# Editing an antibody Fv against monkeypox virus profilin

Target, monkeypox virus profilin: MAEWHKIIEDISKNNKFEDAAIVDYKTTKNVLAAIPNRTFAKINPGEVIPLITNHNILKPLIGQKFCIVYTNSLMDENTYAMELLTGYAPVSPIVIARTHTALIFLMGKPTTSRRDVYRTCRDHATRVRATGN

Starting Fv, with heavy (HC) and light (LC) chains each numbered sequentially: VH: QVQLQQSGPRLVRPSQTLSLTCAISGDSISTNTAFWSWIRQSPSRGLEWLGRTLANFPELNDYAVSVKSRITVNPDTSRNQFTLQLNSVTPEDTALYYCARELIEYLVFDIWGQGTLVTVSS VL: QSALTQPASVSGSPGQSITISCTGTSSDMGDGTAVSWYQQHPDKAPKVLLYEDDERPSGVSSRFSGSKSGNTASLTISGLQAEDQADYHCSSRGFNTPVVFGGGTKLTVL

Backbone model:
Amino acid sequence: MAEWHKIIEDISKNNKFEDAAIVDYKTTKNVLAAIPNRTFAKINPGEVIPLITNHNILKPLIGQKFCIVYTNSLMDENTYAMELLTGYAPVSPIVIARTHTALIFLMGKPTTSRRDVYRTCRDHATRVRATGN
Amino acid sequence: QVQLQQSGPRLVRPSQTLSLTCAISGDSISTNTAFWSWIRQSPSRGLEWLGRTLANFPELNDYAVSVKSRITVNPDTSRNQFTLQLNSVTPEDTALYYCARELIEYLVFDIWGQGTLVTVSS
Amino acid sequence: QSALTQPASVSGSPGQSITISCTGTSSDMGDGTAVSWYQQHPDKAPKVLLYEDDERPSGVSSRFSGSKSGNTASLTISGLQAEDQADYHCSSRGFNTPVVFGGGTKLTVL
Repeated sequence: MAEWHKIIEDISKNNKFEDAAIVDYKTTKNVLAAIPNRTFAKINPGEVIPLITNHNILKPLIGQKFCIVYTNSLMDENTYAMELLTGYAPVSPIVIARTHTALIFLMGKPTTSRRDVYRTCRDHATRVRATGN
Repeated sequence: QVQLQQSGPRLVRPSQTLSLTCAISGDSISTNTAFWSWIRQSPSRGLEWLGRTLANFPELNDYAVSVKSRITVNPDTSRNQFTLQLNSVTPEDTALYYCARELIEYLVFDIWGQGTLVTVSS
Repeated sequence: QSALTQPASVSGSPGQSITISCTGTSSDMGDGTAVSWYQQHPDKAPKVLLYEDDERPSGVSSRFSGSKSGNTASLTISGLQAEDQADYHCSSRGFNTPVVFGGGTKLTVL
């Protein structure tokens, strides 16, 4: 929890990523940390609720822009990740990984591989889960 | 077990439209897990990707530049199948045509149809 | 005129290791693309051997391995067997790039 801004800072130093945010899903569902002035900084509680409650969600709004879900293991305790594409140009990979308290949203640049986005997002979530958060 | 079964004519005359169908069993075309693609193979050009569809999201359909003006790939969700239409064919379109599932997660063609050899000649 | 360059043929004896290369431009093979390898026996459809550069699907022998460095991918087959005699194709794509294939490599097992 106290380390949310550090995670965003580490992500921001890496040239492979376009956008990131960390959003509470347990209480307020507000953004805890985000890259400023980007789409994910605008995520609101109404967009968070369907991600965690609708297991068949296909076209969520994320920061008021449609995305396309192609793999959903977000609520699985072994995988805790959802993979998406932007529903708008340029088509970019997105991963959402779930900790015990928050969702980590990570978007790659259009040229960034799915594997890099998935690994980075999920690894951050795994480390946070190890702390009990 | 996922299988792709192709059907369609083996001989097409120049200037006509080549139409092939790919029926899917063991999976559903209406999920977002895969692009559904057509690929052809000839001795002169090897394997050549032609185009794809993602049912329910036609904005993500895409086609190879070489055929883009002549090709359509259409899903049919009610029959769990997809089709290739290639207009104004010439003998250079003679090839072995495959349909294939391309898993979006891995960008890999993991399931292929049996192949249909199409000859374009008078 | 394949977008990716593979050797036309390679050969090896049973038990040896061989490597097949696949090279393209940075737009076709660079960062953000995923390379796949396919084996094709005569009169058969291609079968996936590797995806995402070096990942092996369930049921594919660990004798097949892959790597990618810069704009060149490699398929290595160790412990060569007679059944490995086939055509081998590489492909590459990212989410915003078209699928491109190599010209194919005929492997002969002597």

All structures and outcomes described here were computed, not measured.

## Round 1: HC phenylalanine 57 to arginine

With HC phenylalanine 57 changed to arginine, predicted binding was far poorer than for the starting design. The CDR-H2 ring had rested against target Lys59 and Ile68, whereas the edited Fv could not be placed reliably. A flexible, positive side chain probably made a poor partner for a lysine and a hydrophobic isoleucine.

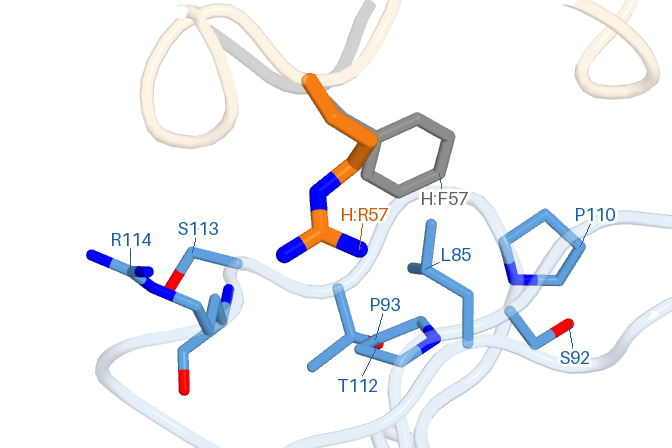
HC phenylalanine 57 (gray) to arginine (orange), with the old binder overlaid on the new pose and target residues including Leu85, Pro93 and Arg114 in blue. In every panel, a dashed line is a polar contact in that particular model; the discussion ignores those that don't recur across predictions.

## Round 2: HC glutamate 105 to tyrosine

Changing HC glutamate 105 to tyrosine appeared to impair modelled binding and was dropped. In CDR-H3, the glutamate had touched target Tyr70 and Arg114, uncomfortably near the negative target Glu83. Tyrosine removed that charge but left the binding mode uncertain, perhaps because its ring was too bulky.

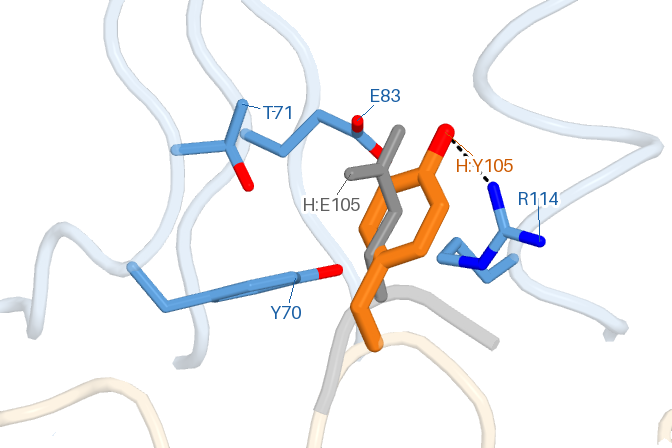
HC glutamate 105 to tyrosine, with target Tyr70, Thr71, Glu83 and Arg114.

## Round 3: HC phenylalanine 57 to tyrosine, LC glutamate 55 to arginine

Relative to the running best, HC phenylalanine 57 to tyrosine with LC glutamate 55 to arginine left the predicted association about the same, and neither was kept. Tyrosine preserved the ring's packing against target Lys59 and Ile68. LC Arg55, in CDR-L2, brought a positive charge near target Arg114, without evident net cost to the pair.

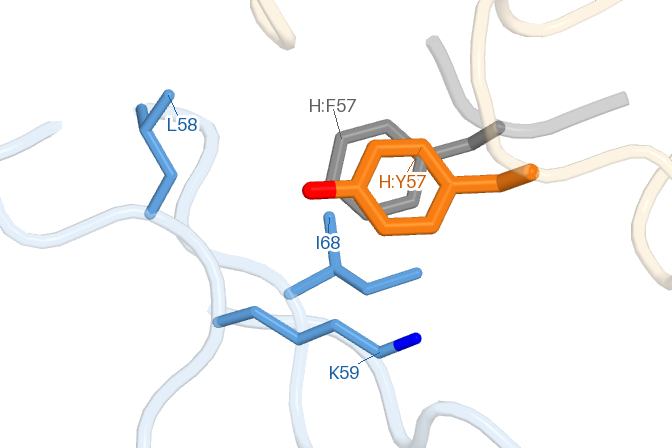
HC phenylalanine 57 to tyrosine, with target Leu58, Lys59 and Ile68.

## Round 4: LC glycine 32 to serine

Carrying LC glycine 32 to serine, the Fv was predicted to bind better and became the running best. This CDR-L1 residue still hydrogen-bonded to the backbone of target Thr111 and now also packed against it. HC Leu60 and Ile104 gained contacts with target Val91 and Leu85, respectively, although HC Asn32 lost its bond to target Val69. The benefit may therefore have been spread across the interface.

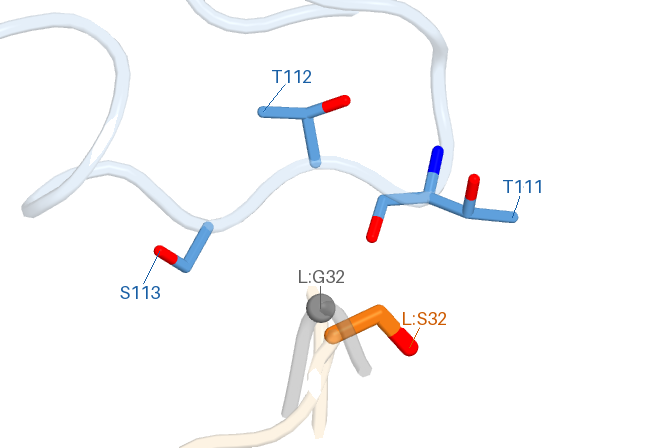
LC glycine 32 to serine, with target Thr111, Thr112 and Ser113.

## Round 5: HC asparagine 32 to phenylalanine, HC leucine 60 to glutamine

HC asparagine 32 to phenylalanine and HC leucine 60 to glutamine, placed in the running best, seemed highly unfavorable to predicted binding. Both original residues had leaned on target Ile68, and the leucine also on Val91. No dependable complex emerged. Crowding in CDR-H1 or lost hydrophobic contact in CDR-H2 could have been responsible.

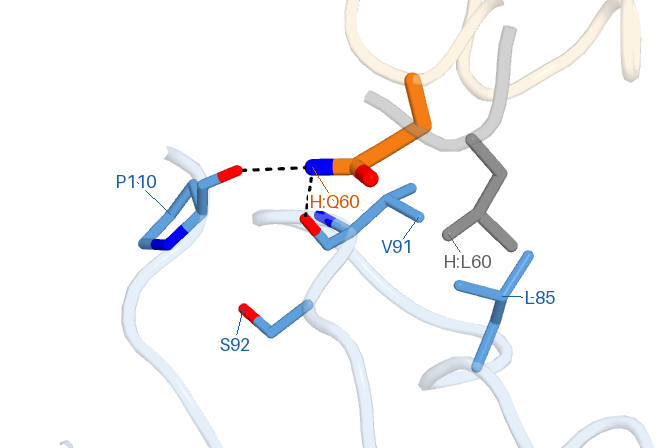
HC leucine 60 to glutamine, with the old binder overlaid on the new pose beside target Leu85, Val91, Ser92 and Pro110.

## Round 6: HC leucine 54 to phenylalanine, LC glycine 94 to leucine

When HC leucine 54 to phenylalanine and LC glycine 94 to leucine were combined, expected binding was better, and both were kept. In CDR-H2, phenylalanine took over the contact with target Ile68. In CDR-L3, leucine reached target Thr111, where glycine had made no lasting contact. HC Asn32 also recovered its bond to target Val69. Either larger side chain might have buried more surface, but this round could not separate them.

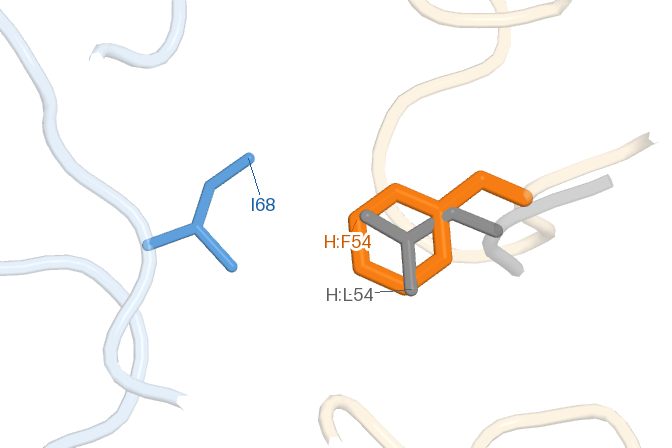
HC leucine 54 to phenylalanine, with target Ile68.

## Round 7: HC leucine 107 to asparagine

HC leucine 107 to asparagine appeared to weaken computed binding and was discarded. The CDR-H3 leucine had not consistently touched the target, and asparagine only grazed target Arg114. Nearby HC Glu105, however, lost its packing against target Tyr70 and Arg114, suggesting that the leucine helped shape the loop.

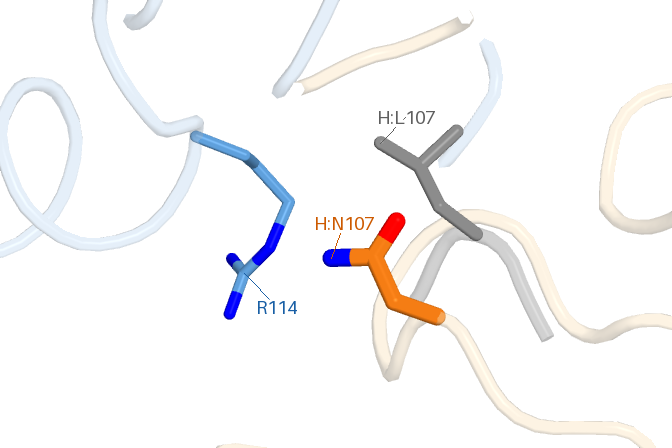
HC leucine 107 to asparagine, with target Arg114.

## Round 8: LC arginine 93 to threonine

Compared with the running best, LC arginine 93 to threonine did not appreciably alter the predicted association and was not retained. Neither side chain at this CDR-L3 position engaged the target steadily. Its neighbors gained contacts, including LC Phe95 with target Ser92, but these brought no clear advantage.

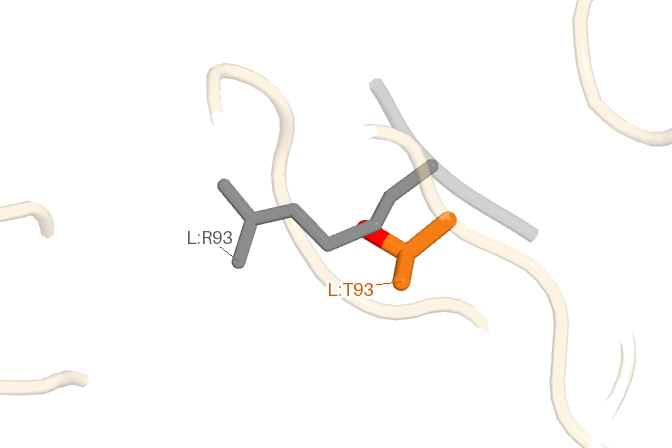
LC arginine 93 to threonine, with no target residue near enough to show.

## Round 9: HC alanine 55 to valine, HC glutamate 105 to lysine

Bearing HC alanine 55 to valine and HC glutamate 105 to lysine, the Fv was predicted to bind far better, and both edits went forward. HC position 55 made no stable target contact before or after. Lysine turned the repulsion with target Glu83 into a salt bridge, while preserving the packing against target Tyr70 and Arg114 and the bond from its own backbone to Arg114. The new bridge plausibly outweighed having a positive charge beside that arginine, though an indirect contribution from valine remained possible.

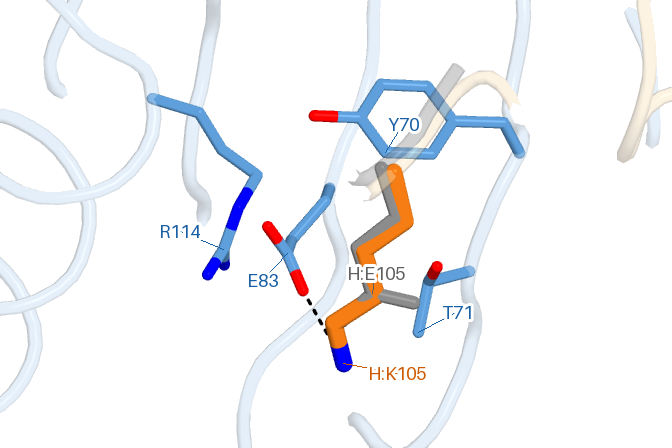
HC glutamate 105 to lysine, with target Tyr70, Thr71, Glu83 and Arg114.

## Round 10: HC asparagine 32 to arginine

HC asparagine 32 to arginine seemed slightly unfavorable to modelled binding, so the running best stood. Asparagine had touched target Leu58 and hydrogen-bonded to the Val69 backbone. Arginine bonded to the target Ile57 backbone instead and lay along Leu58, Val69 and Tyr70. Losses elsewhere may have offset this reach: HC Phe57 left target Lys59, and LC Phe95 left target Arg114.

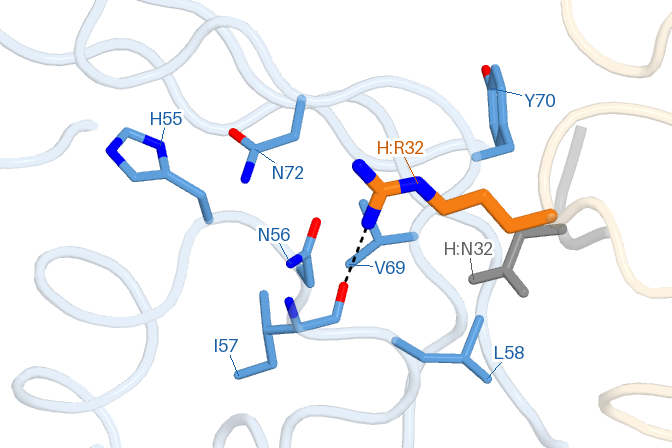
HC asparagine 32 to arginine, with target residues including Ile57, Leu58, Val69 and Tyr70.

## Round 11: LC serine 32 to glycine

With LC serine 32 returned to glycine, predicted binding was better, giving a new running best. Serine's hydrogen bond and packing along target Thr111 to Ser113 gave way to glancing contact. Meanwhile LC Asp31 formed a salt bridge with target Lys16, despite nearing target Asp116, and LC Asp53 formed one with target Arg115. Since serine had been favored in round 4, the preference apparently depended on the intervening edits, possibly LC Leu94, which now also touched Thr111.

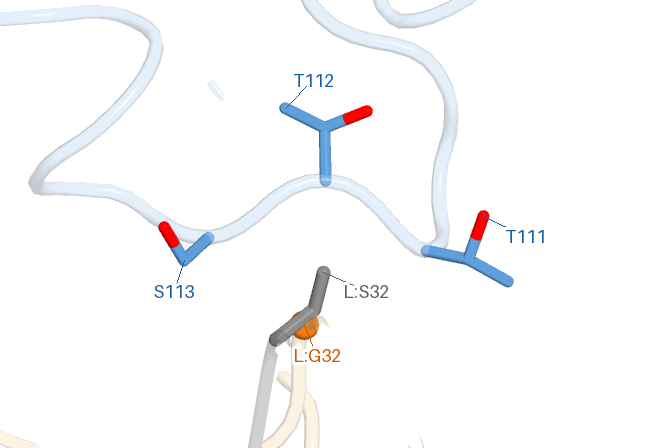
LC serine 32 to glycine, with target Thr111, Thr112 and Ser113.

## Round 12: HC lysine 105 to leucine

HC lysine 105 to leucine appeared to impair predicted binding severely. Leucine could not replace the salt bridge with target Glu83, and its branched shape may have fitted poorly by target Tyr70 and Arg114. The resulting complex was too uncertain for its contacts to be read.

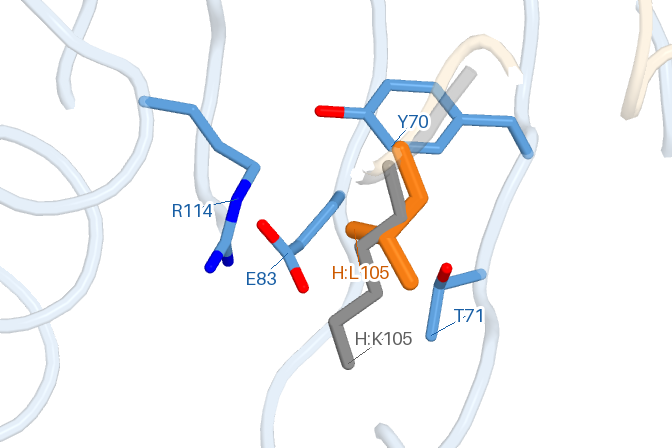
HC lysine 105 to leucine, with target Tyr70, Thr71, Glu83 and Arg114.

## Round 13: LC glycine 32 to threonine, LC phenylalanine 95 to methionine

Relative to the running best, LC glycine 32 to threonine with LC phenylalanine 95 to methionine weakened the computed association. Threonine bonded to the target Thr111 backbone, but LC Asp31 lost its bridge to target Lys16. Methionine kept target Leu85 and reached Val91, while giving up the ring's contacts with Pro93 and Arg114. Flat rings often suit proline and arginine, although either edit could have caused the decline.

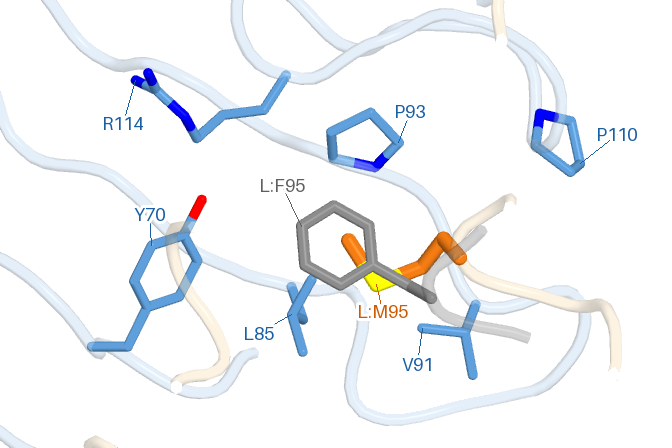
LC phenylalanine 95 to methionine, with target residues including Leu85, Val91, Pro93 and Arg114.

## Round 14: LC leucine 94 to histidine

Carrying LC leucine 94 to histidine, the Fv was expected to bind like the running best, so leucine stayed. Histidine maintained the packing against target Thr111 and added a hydrogen bond to its backbone. Covering that threonine may have mattered more than the chemistry of the side chain covering it.

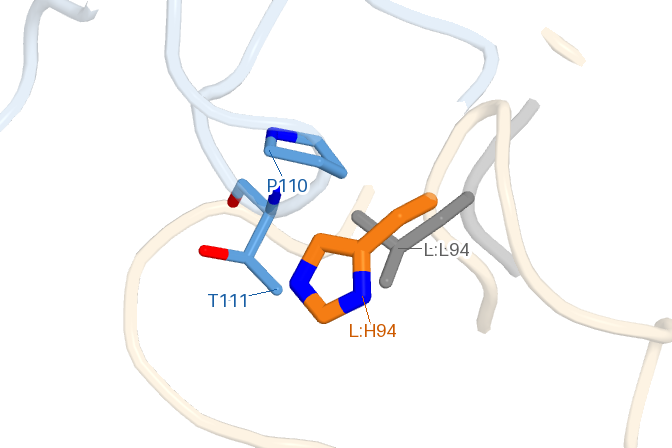
LC leucine 94 to histidine, with target Pro110 and Thr111.

## Round 15: HC lysine 105 to proline, LC leucine 94 to glycine

Placed in the running best, HC lysine 105 to proline and LC leucine 94 to glycine seemed strongly unfavorable to predicted binding. Proline still met target Tyr70 and Arg114 but offered Glu83 no charge partner, and glycine relinquished target Thr111. Both losses probably contributed, in unknown proportions.

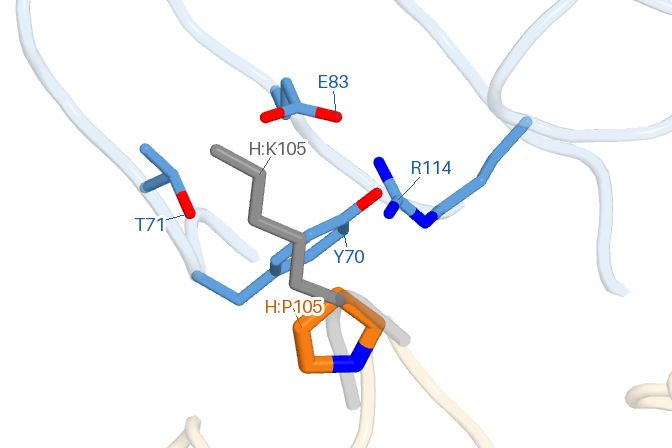
HC lysine 105 to proline, with target Tyr70, Thr71, Glu83 and Arg114.

## Round 16: HC lysine 105 to glutamate

When HC lysine 105 was changed back to glutamate, expected binding was poorer. Glutamate gained a hydrogen bond to target Thr71 and a salt bridge with Arg114, yet again faced the negative Glu83. Because HC Val55 remained, this comparison isolated a benefit from lysine and suggested that complementing target Glu83 mattered more here than complementing Arg114.

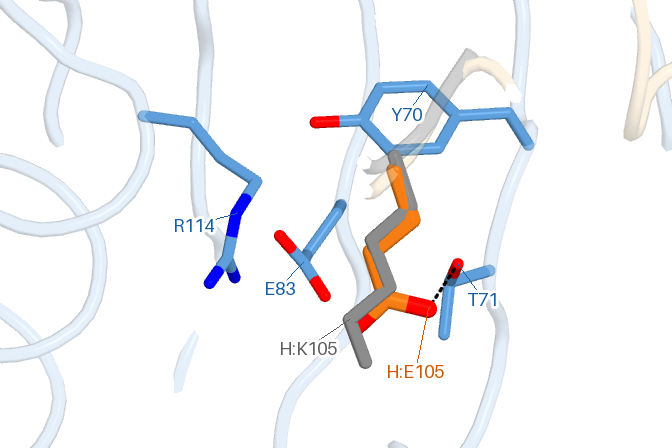
HC lysine 105 to glutamate, with target Tyr70, Thr71, Glu83 and Arg114.

## Round 17: HC lysine 105 to alanine

HC lysine 105 to alanine appeared to reduce modelled binding. Alanine still touched target Tyr70 and bonded through its backbone to Arg114, but lost the packing against that arginine and the Glu83 bridge. Merely avoiding repulsion was apparently not enough to match lysine.

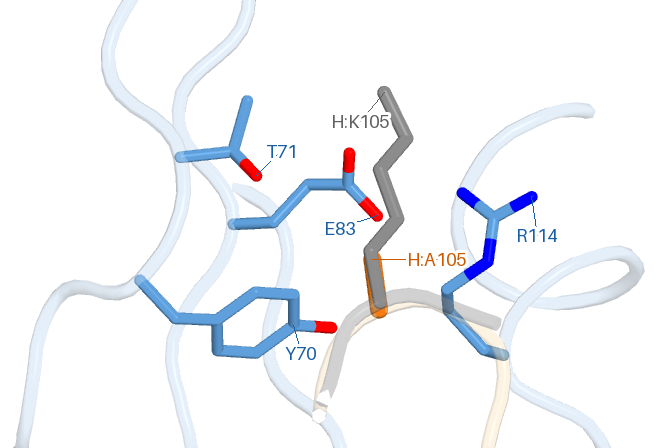
HC lysine 105 to alanine, with target Tyr70, Thr71, Glu83 and Arg114.

## Round 18: HC phenylalanine 57 to lysine, LC glutamate 52 to serine

Against the running best, HC phenylalanine 57 to lysine with LC glutamate 52 to serine greatly weakened the predicted association. The ring had covered target Lys59, Ile68 and Gly87, while the CDR-L2 glutamate had paired with target Arg114 and touched Arg115. Without them, no trustworthy arrangement was found, and either loss might have been sufficient.

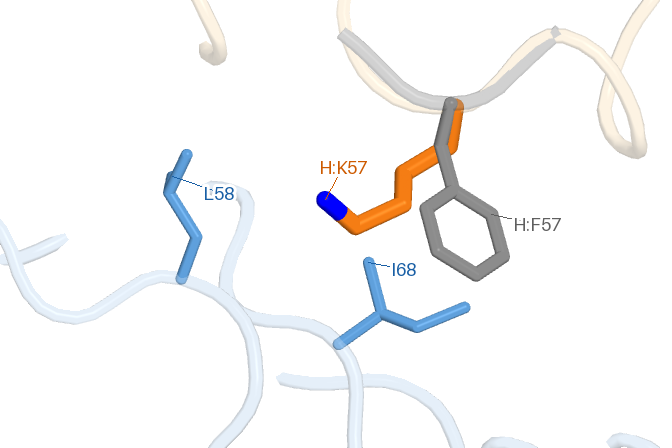
HC phenylalanine 57 to lysine, with the old binder overlaid on the new pose beside target Leu58 and Ile68.

## Round 19: HC lysine 105 to glutamate, LC leucine 94 to glycine

Carrying HC lysine 105 to glutamate and LC leucine 94 to glycine, the Fv was predicted to bind far worse than the running best. Glutamate again sat against target Glu83, and the leucine's packing on target Thr111 vanished. The drop exceeded that for glutamate alone in round 16, suggesting that LC Leu94 made its own contribution.

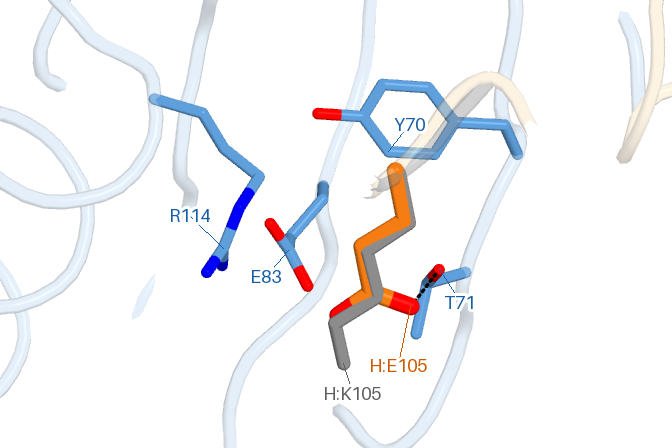
HC lysine 105 to glutamate, with target Tyr70, Thr71, Glu83 and Arg114.

## The resulting design

The overall best came from round 11, with a confidently modelled interface and far better predicted binding than the start. It carried HC leucine 54 to phenylalanine, HC alanine 55 to valine, HC glutamate 105 to lysine and LC glycine 94 to leucine.

Final Fv: VH: QVQLQQSGPRLVRPSQTLSLTCAISGDSISTNTAFWSWIRQSPSRGLEWLGRTFVNFPELNDYAVSVKSRITVNPDTSRNQFTLQLNSVTPEDTALYYCARELIKYLVFDIWGQGTLVTVSS VL: QSALTQPASVSGSPGQSITISCTGTSSDMGDGTAVSWYQQHPDKAPKVLLYEDDERPSGVSSRFSGSKSGNTASLTISGLQAEDQADYHCSSRLFNTPVVFGGGTKLTVL

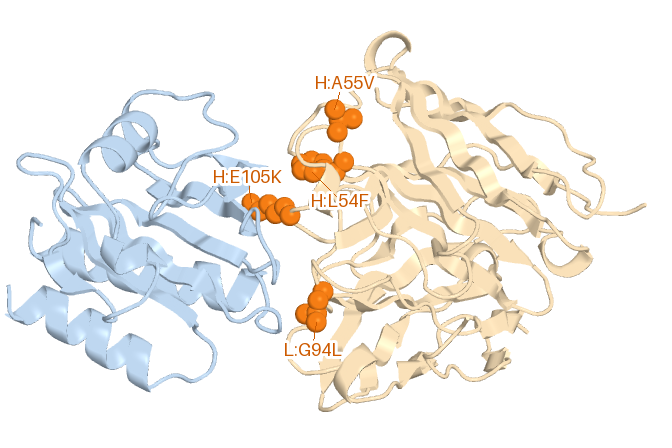
The final complex, with the target pale blue, the binder pale orange and side chains that differ from the start as orange spheres.

## What the predictions favored

The clearest preference was for lysine at HC 105, long enough to lie along target Tyr70 and Arg114 and charged to pair with Glu83. Glutamate, alanine and especially leucine fared worse, and tyrosine fell below glutamate.

Around target Ile68, the favored design placed hydrophobic HC Phe54, Phe57 and Leu60, with HC Asn32 bonding to the target Val69 backbone. An aromatic ring seemed important at HC 57. On the light chain, the predictions favored leucine or histidine at LC 94 against target Thr111, and the best design retained LC Phe95 against target Leu85, Pro93 and Arg114. Acidic LC residues 52 to 55 complemented the helical target residues Arg114 and Arg115. At LC 32, the choice between glycine and serine depended on the surrounding sequence.

The predictions argued against a positive side chain at HC 57, trimming LC 94 to glycine, and replacing HC Leu107 with asparagine, even though that leucine made no regular contact with the target.